# Side-chain swaps in a nanobody against a Starkeya novella DUF1127 protein

The surface this nanobody covers lies in the C-terminal half of a DUF1127 domain-containing protein from Starkeya novella. It consists of helical stretches and a short loop, with a mix of hydrophobic, polar and charged side chains. All structures and binding outcomes here are computed, and none is measured.

Target sequence: MHTPTTIPPLTPRPAPAAERATERRRVDRENATRLARTYDERLQVMAKDVEHILARQDSVTPDDLATLGWTSAEIVEMSPEALNIVRARATRHAH

Starting nanobody: DVQLQASGGGSVQAGGSLRLSCVASQNVSSFWNMGWYRQVPGSQRERVALILGDVILYAGSVEGRFTISRDNAKNSIYLQMNNLKPEDSAVYYCRAGSSGSYWGQGTQVTVSS

In silico complex, binder last:
């Protein structure tokens, strides 16, 4: 999973350019952490949606996820990883 | 509509192997989901192996022993079953497509100890 890169503001400060660049890198790290946590939370929701669909149906399709409100972009980007989460959970429980 | 024909079942001793085949009347590359299921009389149908896009899911009881695959040139999906056990005995069904209404005829697998 790629950690999201944030776009820090390049706001001029009275501080030297080196200090301003250091602060920008700190803000970038904080934003990337927040976005990555949000992405992981969305992955868990999609994995749970897949599990719920499979509990009711013999299989799952992208259209099933679209019906639950996921966009086409989200399905393309996230569904392979969400399906792998479902696979890992199914293997652990089958033991 | 889709026509599916499953074959390759039979009787084998425990530890043996079988390869099930399922030939579809339509191009299998157009199906996002495909799979093998099995049923023992008196029980609910069990999912054995699914292909969902690029991801493959196996039932835990068969992982490491069974392999599902797709051959678009032959318009087929397969289930290679290795190290078979008596509890694998069942009627096996293939399914393809986005709906649950397209099923192959069952093929019996019997594994004797």

Residues are numbered sequentially along each chain, without an antibody numbering scheme. Every swap is in the binder, and each step modifies the running best. At first that is the starting nanobody, which has no reliable placement on the target.

## Step 1: L57->Y and R95->N

With L57->Y in CDR2 and R95->N in CDR3, the nanobody is predicted to bind more weakly. One swap adds an aromatic ring and the other removes a positive charge. Neither version docks convincingly, so contacts cannot explain the difference, and the starting design stays.

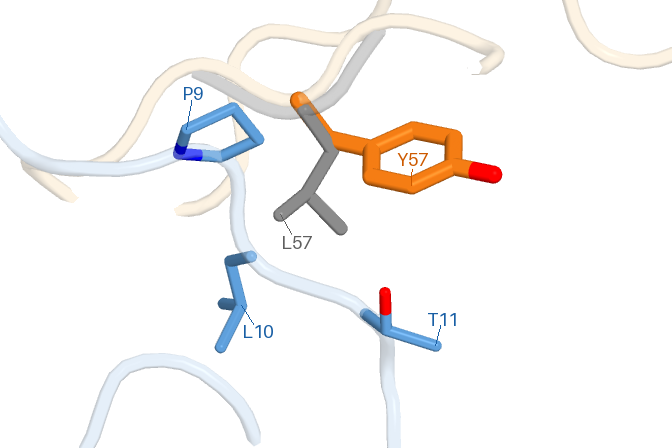
L57->Y near target P9, L10 and T11, with the old binder laid onto the new pose, the old side chain gray, the new one orange and the target's residues blue. Dashes in these pictures mark polar contacts in a single prediction; the text counts only contacts that most of the models share.

## Step 2: L57->I and S99->K

Pairing L57->I in CDR2 with S99->K in CDR3 gives a better predicted binder, which becomes the running best. A defined pose appears: binder I57 rests against target V86 and R87, while binder K99 grazes target T61 and D63.

Isoleucine branches closer to the backbone than leucine and may fit that helix face better. Lysine could complement the acidic D63, although the contact is faint. Either swap, or both, could be responsible.

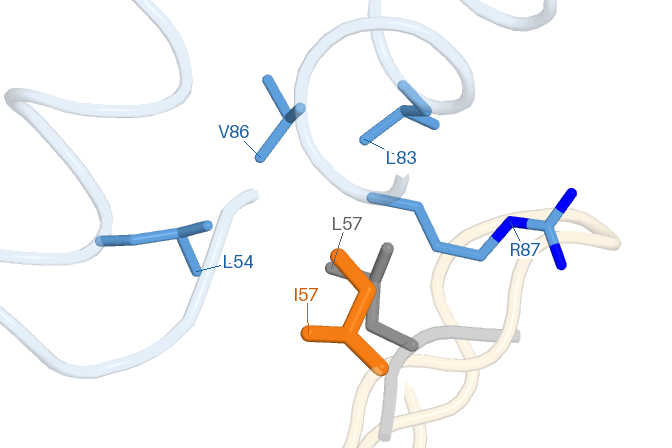
L57->I with target L54, L83, V86 and R87.

## Step 3: N33->Q, L50->D and V55->P

The modelled interaction gets much weaker with N33->Q in CDR1 plus L50->D and V55->P in CDR2. In the running best, binder N33 hydrogen-bonds to target S59, L50 brushes target L54 and D58, and V55 sits against target L83, N84 and R87.

The variant has no dependable pose and is dropped. An aspartate near target D58 may be repelled, and proline may distort CDR2, but these effects cannot be separated.

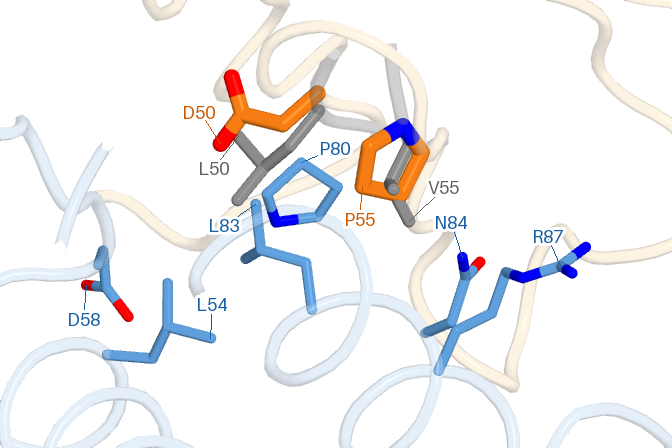
V55->P and L50->D laid onto the earlier pose, with target L54, D58, L83, N84 and R87.

## Step 4: V55->W and K99->N

V55->W with K99->N makes a far poorer predicted binder and is discarded. Binder V55 normally nestles against target L83, N84 and R87, where tryptophan may be too large. The CDR3 swap also removes the charge near target D63. No clear binding mode remains to show which matters more.

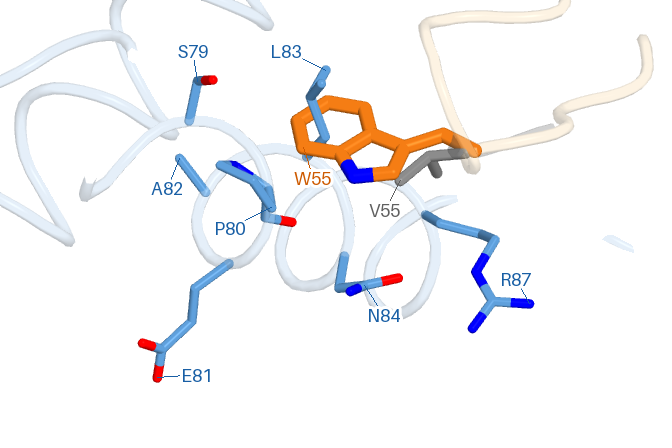
V55->W laid onto the earlier pose, with target residues including P80, L83, N84 and R87.

## Step 5: L52->Y, I56->Y and I57->F

Three aromatic swaps in CDR2, L52->Y, I56->Y and I57->F, make the modelled interaction much weaker. Beforehand, binder L52 lies against target V60 and L83, I56 skims target R87, and I57 meets target V86 and R87. Afterwards the docking is uncertain, perhaps because the rings crowd a surface that suits smaller aliphatic groups. The running best stays.

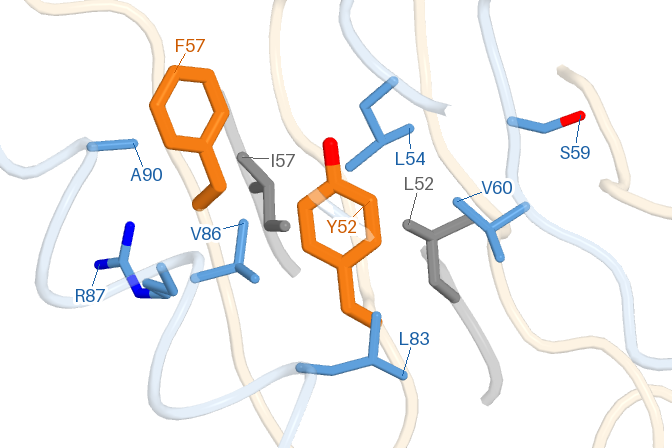
L52->Y and I57->F with target residues including V60, L83, V86 and R87.

## Step 6: L50->V, I56->V and R95->G

A variant carrying L50->V, I56->V and R95->G is predicted to bind far more weakly. The valines shorten side chains that only lightly touch the target, binder L50 at target L54 and D58, and binder I56 at target R87. Glycine removes the arginine that hydrogen-bonds to the target's Q57 backbone. Any of these could contribute to the loss of a credible pose, and none is kept.

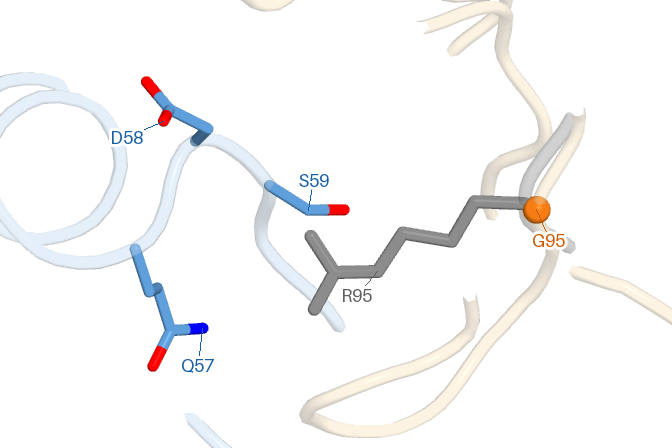
R95->G laid onto the earlier pose, with target Q57, D58 and S59.

## Step 7: W32->S, I56->V and R95->S

W32->S in CDR1, together with I56->V and R95->S, also yields a much poorer predicted binder. Binder W32 spreads over target V60, T61, P62 and L83, an area serine cannot cover. Serine at binder position 95 is probably too short to reach the target's Q57 backbone, and position 56 is trimmed beside target R87. The pose becomes unreliable, with no single swap shown to be the cause, and the variant is dropped.

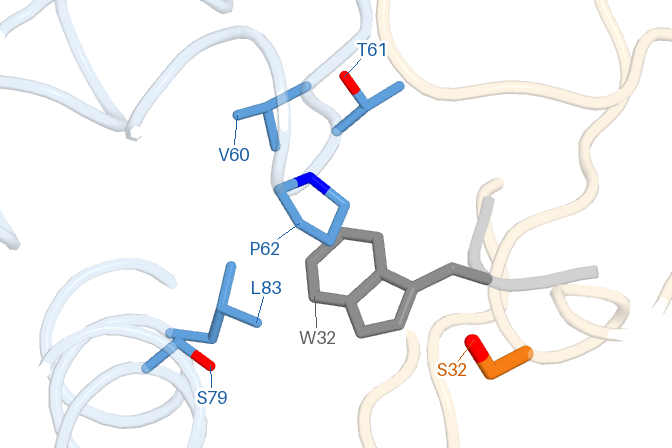
W32->S laid onto the earlier pose, with target V60, T61, P62, S79 and L83.

## Step 8: N33->A

On its own, N33->A makes the modelled interaction much weaker. Alanine cannot form the side-chain hydrogen bond that binder N33 offers target S59, and the complex is no longer well defined. In this sequence background, that bond may help hold CDR1 on the target loop. N33 stays.

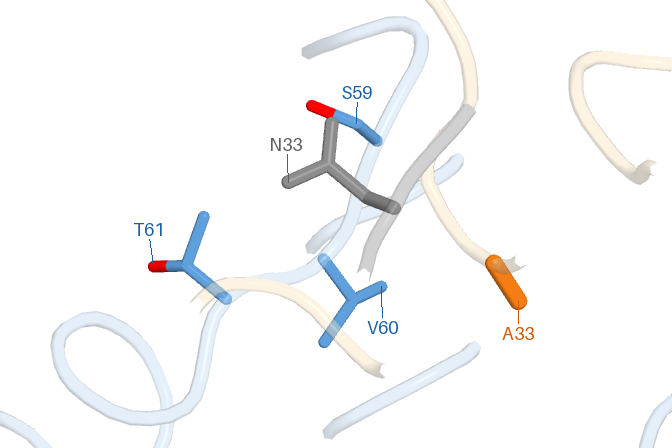
N33->A with target S59, V60 and T61.

## Step 9: S98->G

With S98->G in CDR3, the nanobody is predicted to bind much more weakly and loses its settled pose. Binder S98 makes only glancing contact with target T61 and P62, which hardly explains so large a drop. Glycine might alter the shape of CDR3 in this background. The swap is set aside.

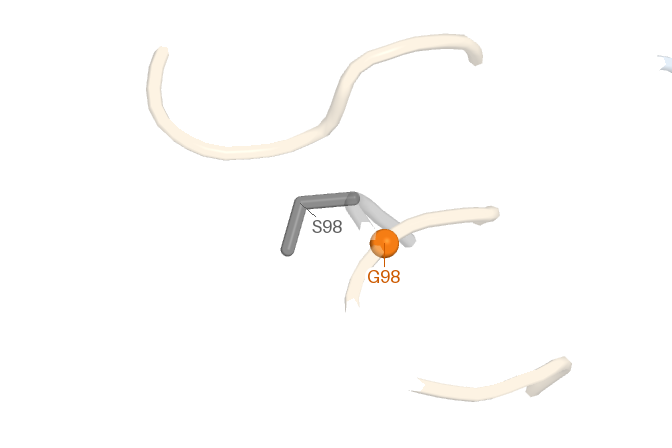
S98->G laid onto the earlier pose, with no target residue close enough to draw.

## Step 10: L52->A and G100->E

Combining L52->A with G100->E in CDR3 produces a poorer predicted binder, without a trustworthy pose. Alanine gives up most of the hydrophobic bulk that binder L52 sets against target V60 and L83. Binder G100 has no consistent target contact, so lost packing is the easier explanation, though the glutamate may contribute. Neither swap carries forward.

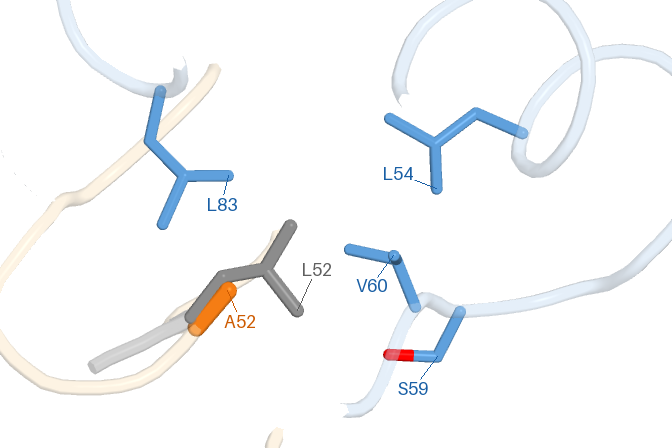
L52->A with target L54, S59, V60 and L83.

## Step 11: I57->L, S98->N and K99->S

The modelled interaction gets weaker with I57->L, S98->N and K99->S. This undoes step 2 and adds an asparagine where binder S98 brushes target T61 and P62. Like the starting design, the variant has no firm placement. That fits a role for binder I57 against target V86 and R87, or for K99 near target D63, and both are retained.

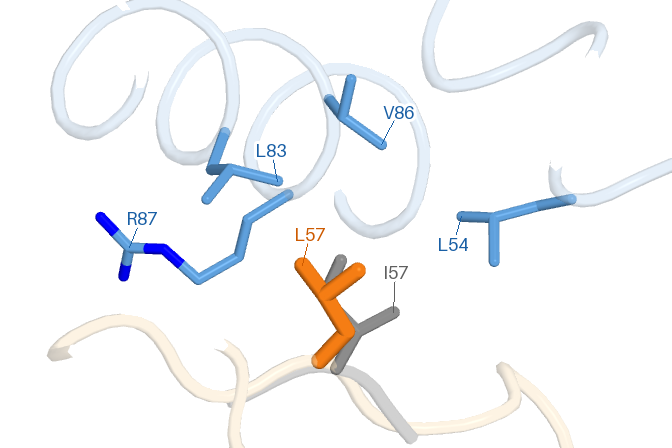
I57->L with target L54, L83, V86 and R87.

## Step 12: S30->T, G53->H and S98->G

With S30->T in CDR1, G53->H in CDR2 and S98->G in CDR3, the design is predicted to bind more tightly and becomes the running best. Binder H53 leans on target L83, where glycine had no lasting contact. Binder position 30 still has none, and position 98 shifts its light touch from target T61 and P62 to S59 and T61.

Binder W32 additionally reaches target L65, I75 and S79. Meanwhile, binder R47 loses a hydrogen bond to the target's L54 backbone, and binder I57 leaves target R87. The added hydrophobic packing may outweigh those losses, but no single swap can take the credit. Notably, S98->G is tolerated in this company despite its result alone.

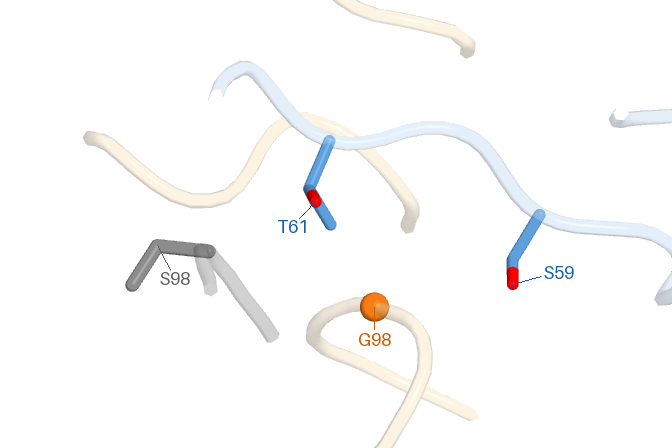
S98->G with target S59 and T61, the old binder laid onto the new pose.

## Step 13: D54->K

Reversing a CDR2 charge through D54->K gives a poorer predicted binder. Binder D54 lightly touches target P80 and L83, while the lysine makes no persistent contact. Those target residues are uncharged, so the contacts reveal no broken salt bridge. The short aspartate may instead help shape the CDR2 turn, and it stays.

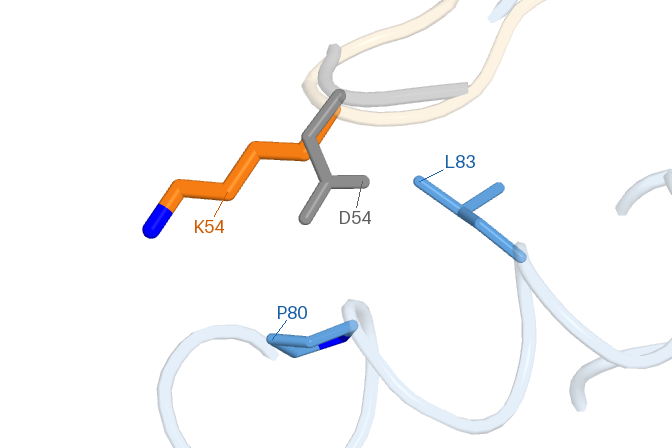
D54->K with target P80 and L83.

## Step 14: L50->A

The single swap L50->A makes the modelled interaction far weaker, and the pose becomes uncertain. Binder L50 only grazes target L54, too little to account for the size of the loss. Leucine may support neighboring binder side chains, which would also fit the results of the variants with aspartate or valine here. L50 is kept.

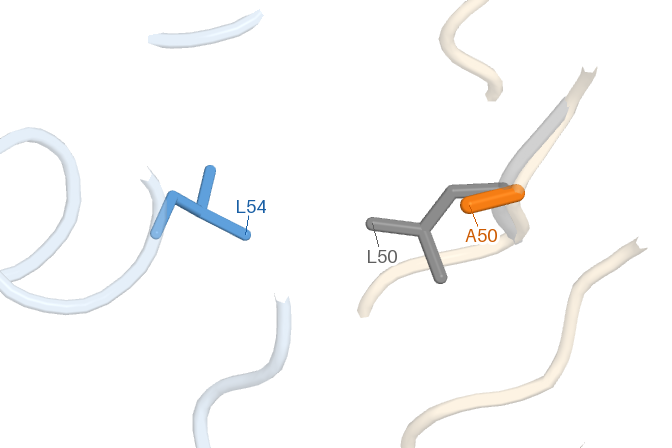
L50->A laid onto the earlier pose, with target L54.

## Step 15: L52->R and D54->S

The L52->R and D54->S variant is predicted to bind much more weakly and is dropped. Arginine brings a charge to where binder L52 meets the hydrophobic target L83, probably a poor match. Serine replaces the aspartate beside target P80 and L83. With no stable docking to inspect, their shares of the loss are unknown.

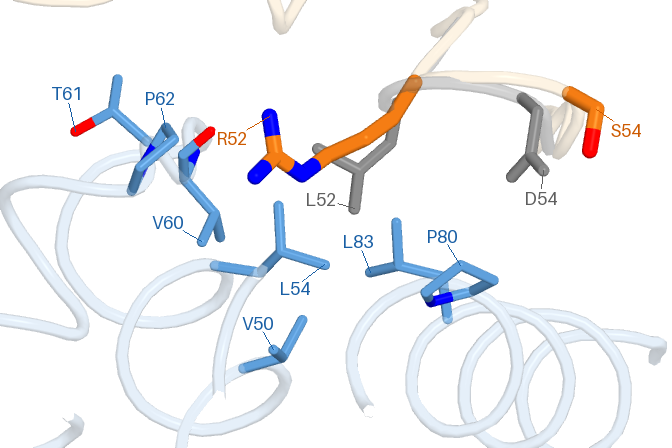
L52->R and D54->S laid onto the earlier pose, with target residues including V60, P80 and L83.

## Step 16: W32->E, L52->F and G97->D

Together, W32->E, L52->F and G97->D make a far poorer predicted binder that cannot be placed reliably. Binder W32 covers target V60, T61, P62, L65, I75 and S79, a largely nonpolar patch that probably disfavors glutamate. Phenylalanine enlarges the binder side chain against target L83, and aspartate adds charge at a CDR3 position without a regular contact. All three are discarded.

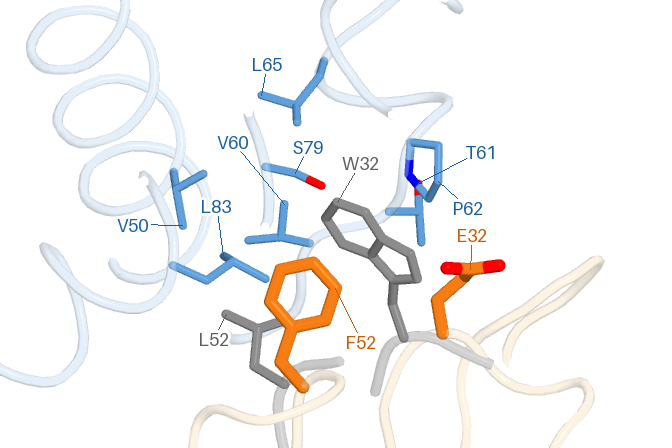
W32->E and L52->F laid onto the earlier pose, with target residues including V60, P62, L65, S79 and L83.

## Step 17: R95->K

R95->K preserves the positive charge, yet the modelled interaction gets much weaker. In the running best, binder R95 hydrogen-bonds to the target's D58 backbone, whereas the lysine variant finds no convincing pose. Arginine's reach and its flat group of hydrogen-bond donors seem to matter beyond charge, consistent with the asparagine, glycine and serine variants. R95 stays.

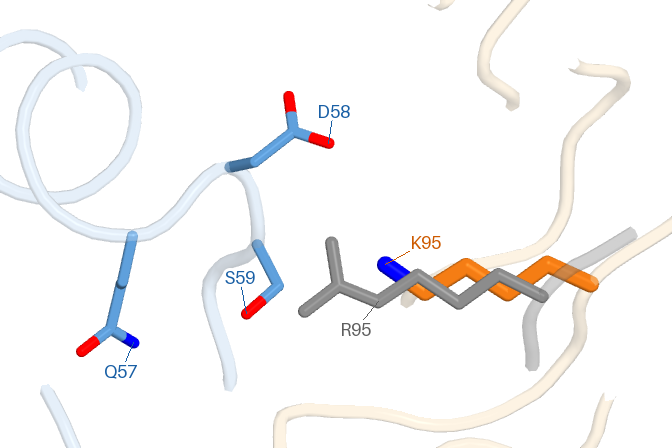
R95->K with target Q57, D58 and S59.

## Step 18: N33->A

Applied to the current background, N33->A is predicted to bind more tightly and joins the running best. Binder N33 was resting on target S59 and hydrogen-bonding to the target's V60 backbone. Alanine just brushes target S59, V60 and T61.

Elsewhere, binder G97 gains a backbone hydrogen bond to target S59, R95 bonds to the target's Q57 backbone, and I57 returns to target R87. Binder W32 lets go of target L65 and I75, and H53 of target L83. The smaller residue may let CDR3 settle against the target loop. Since this is the same swap as in step 8, the opposite outcome points to dependence on the changes from step 12.

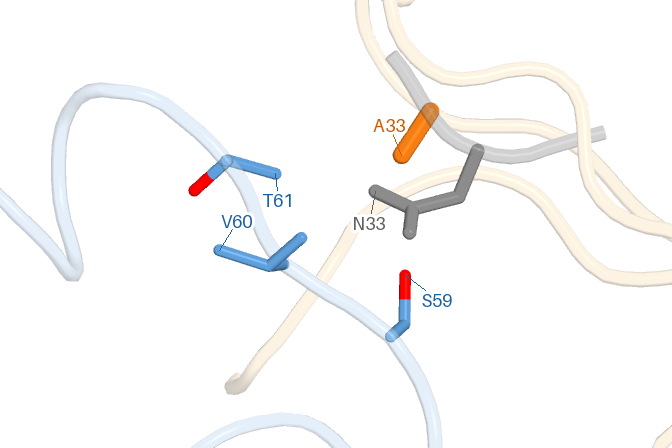
N33->A with target S59, V60 and T61.

## Step 19: G100->D

G100->D in CDR3 gives a better predicted binder and is kept. Neither glycine nor aspartate holds a steady contact with the target, so the contacts do not explain the gain. An indirect effect on the binder's loop is possible.

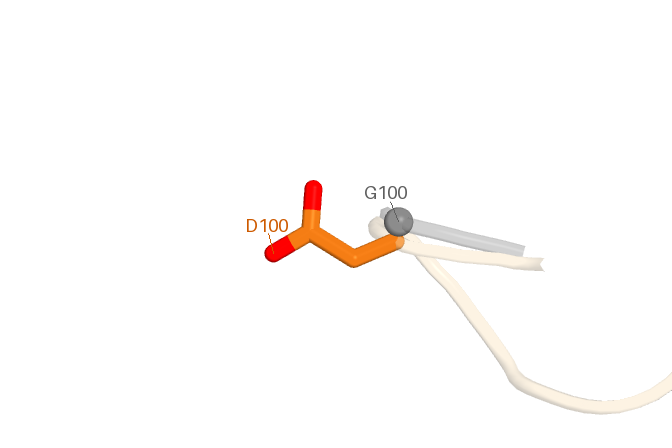
G100->D, with no target residue close enough to draw.

## What the predictions favor on this target

The best design overall comes from step 19 and carries S30->T, N33->A, G53->H, L57->I, S98->G, S99->K and G100->D. It is predicted to bind far more tightly than the starting nanobody, with a confidently modelled interface.

Final nanobody: DVQLQASGGGSVQAGGSLRLSCVASQNVSTFWAMGWYRQVPGSQRERVALILHDVIIYAGSVEGRFTISRDNAKNSIYLQMNNLKPEDSAVYYCRAGGKDSYWGQGTQVTVSS

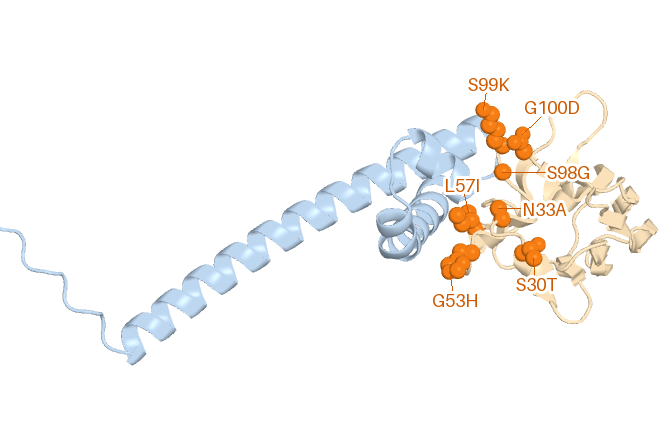
The whole final complex, with the target pale blue, the binder pale orange and side chains that differ from the start as orange spheres.

The predictions favor hydrophobic cover across the target's loop and adjacent helix. Binder W32 supplies a broad ring over target V60, T61, P62, S79 and L83. Compact aliphatic side chains fill in beside it: binder L52 on target V60 and L83, V55 on target L83 and R87, and I57 on target R87. Variants with polar residues at 32, or altered size or charge at 52 and 55, are all poorer predicted binders, though each carries other swaps too.

Around target Q57 to S59, the models favor hydrogen-bond partners. Binder R95 bonds to the target's Q57 and D58 backbone, and the binder's G97 backbone bonds to target S59. The framework contributes too, though no swap tests it. Binder Y37 lies against target D58 and bonds to its backbone, while R47 forms a salt bridge with D58 and bonds to the target's L54 backbone.

The clearest swaps to avoid, each predicted to weaken binding on its own, are R95->K, L50->A and D54->K. Small residues at binder positions 33 and 98 are favored only in the right company, so they need judging in the sequence that will carry them.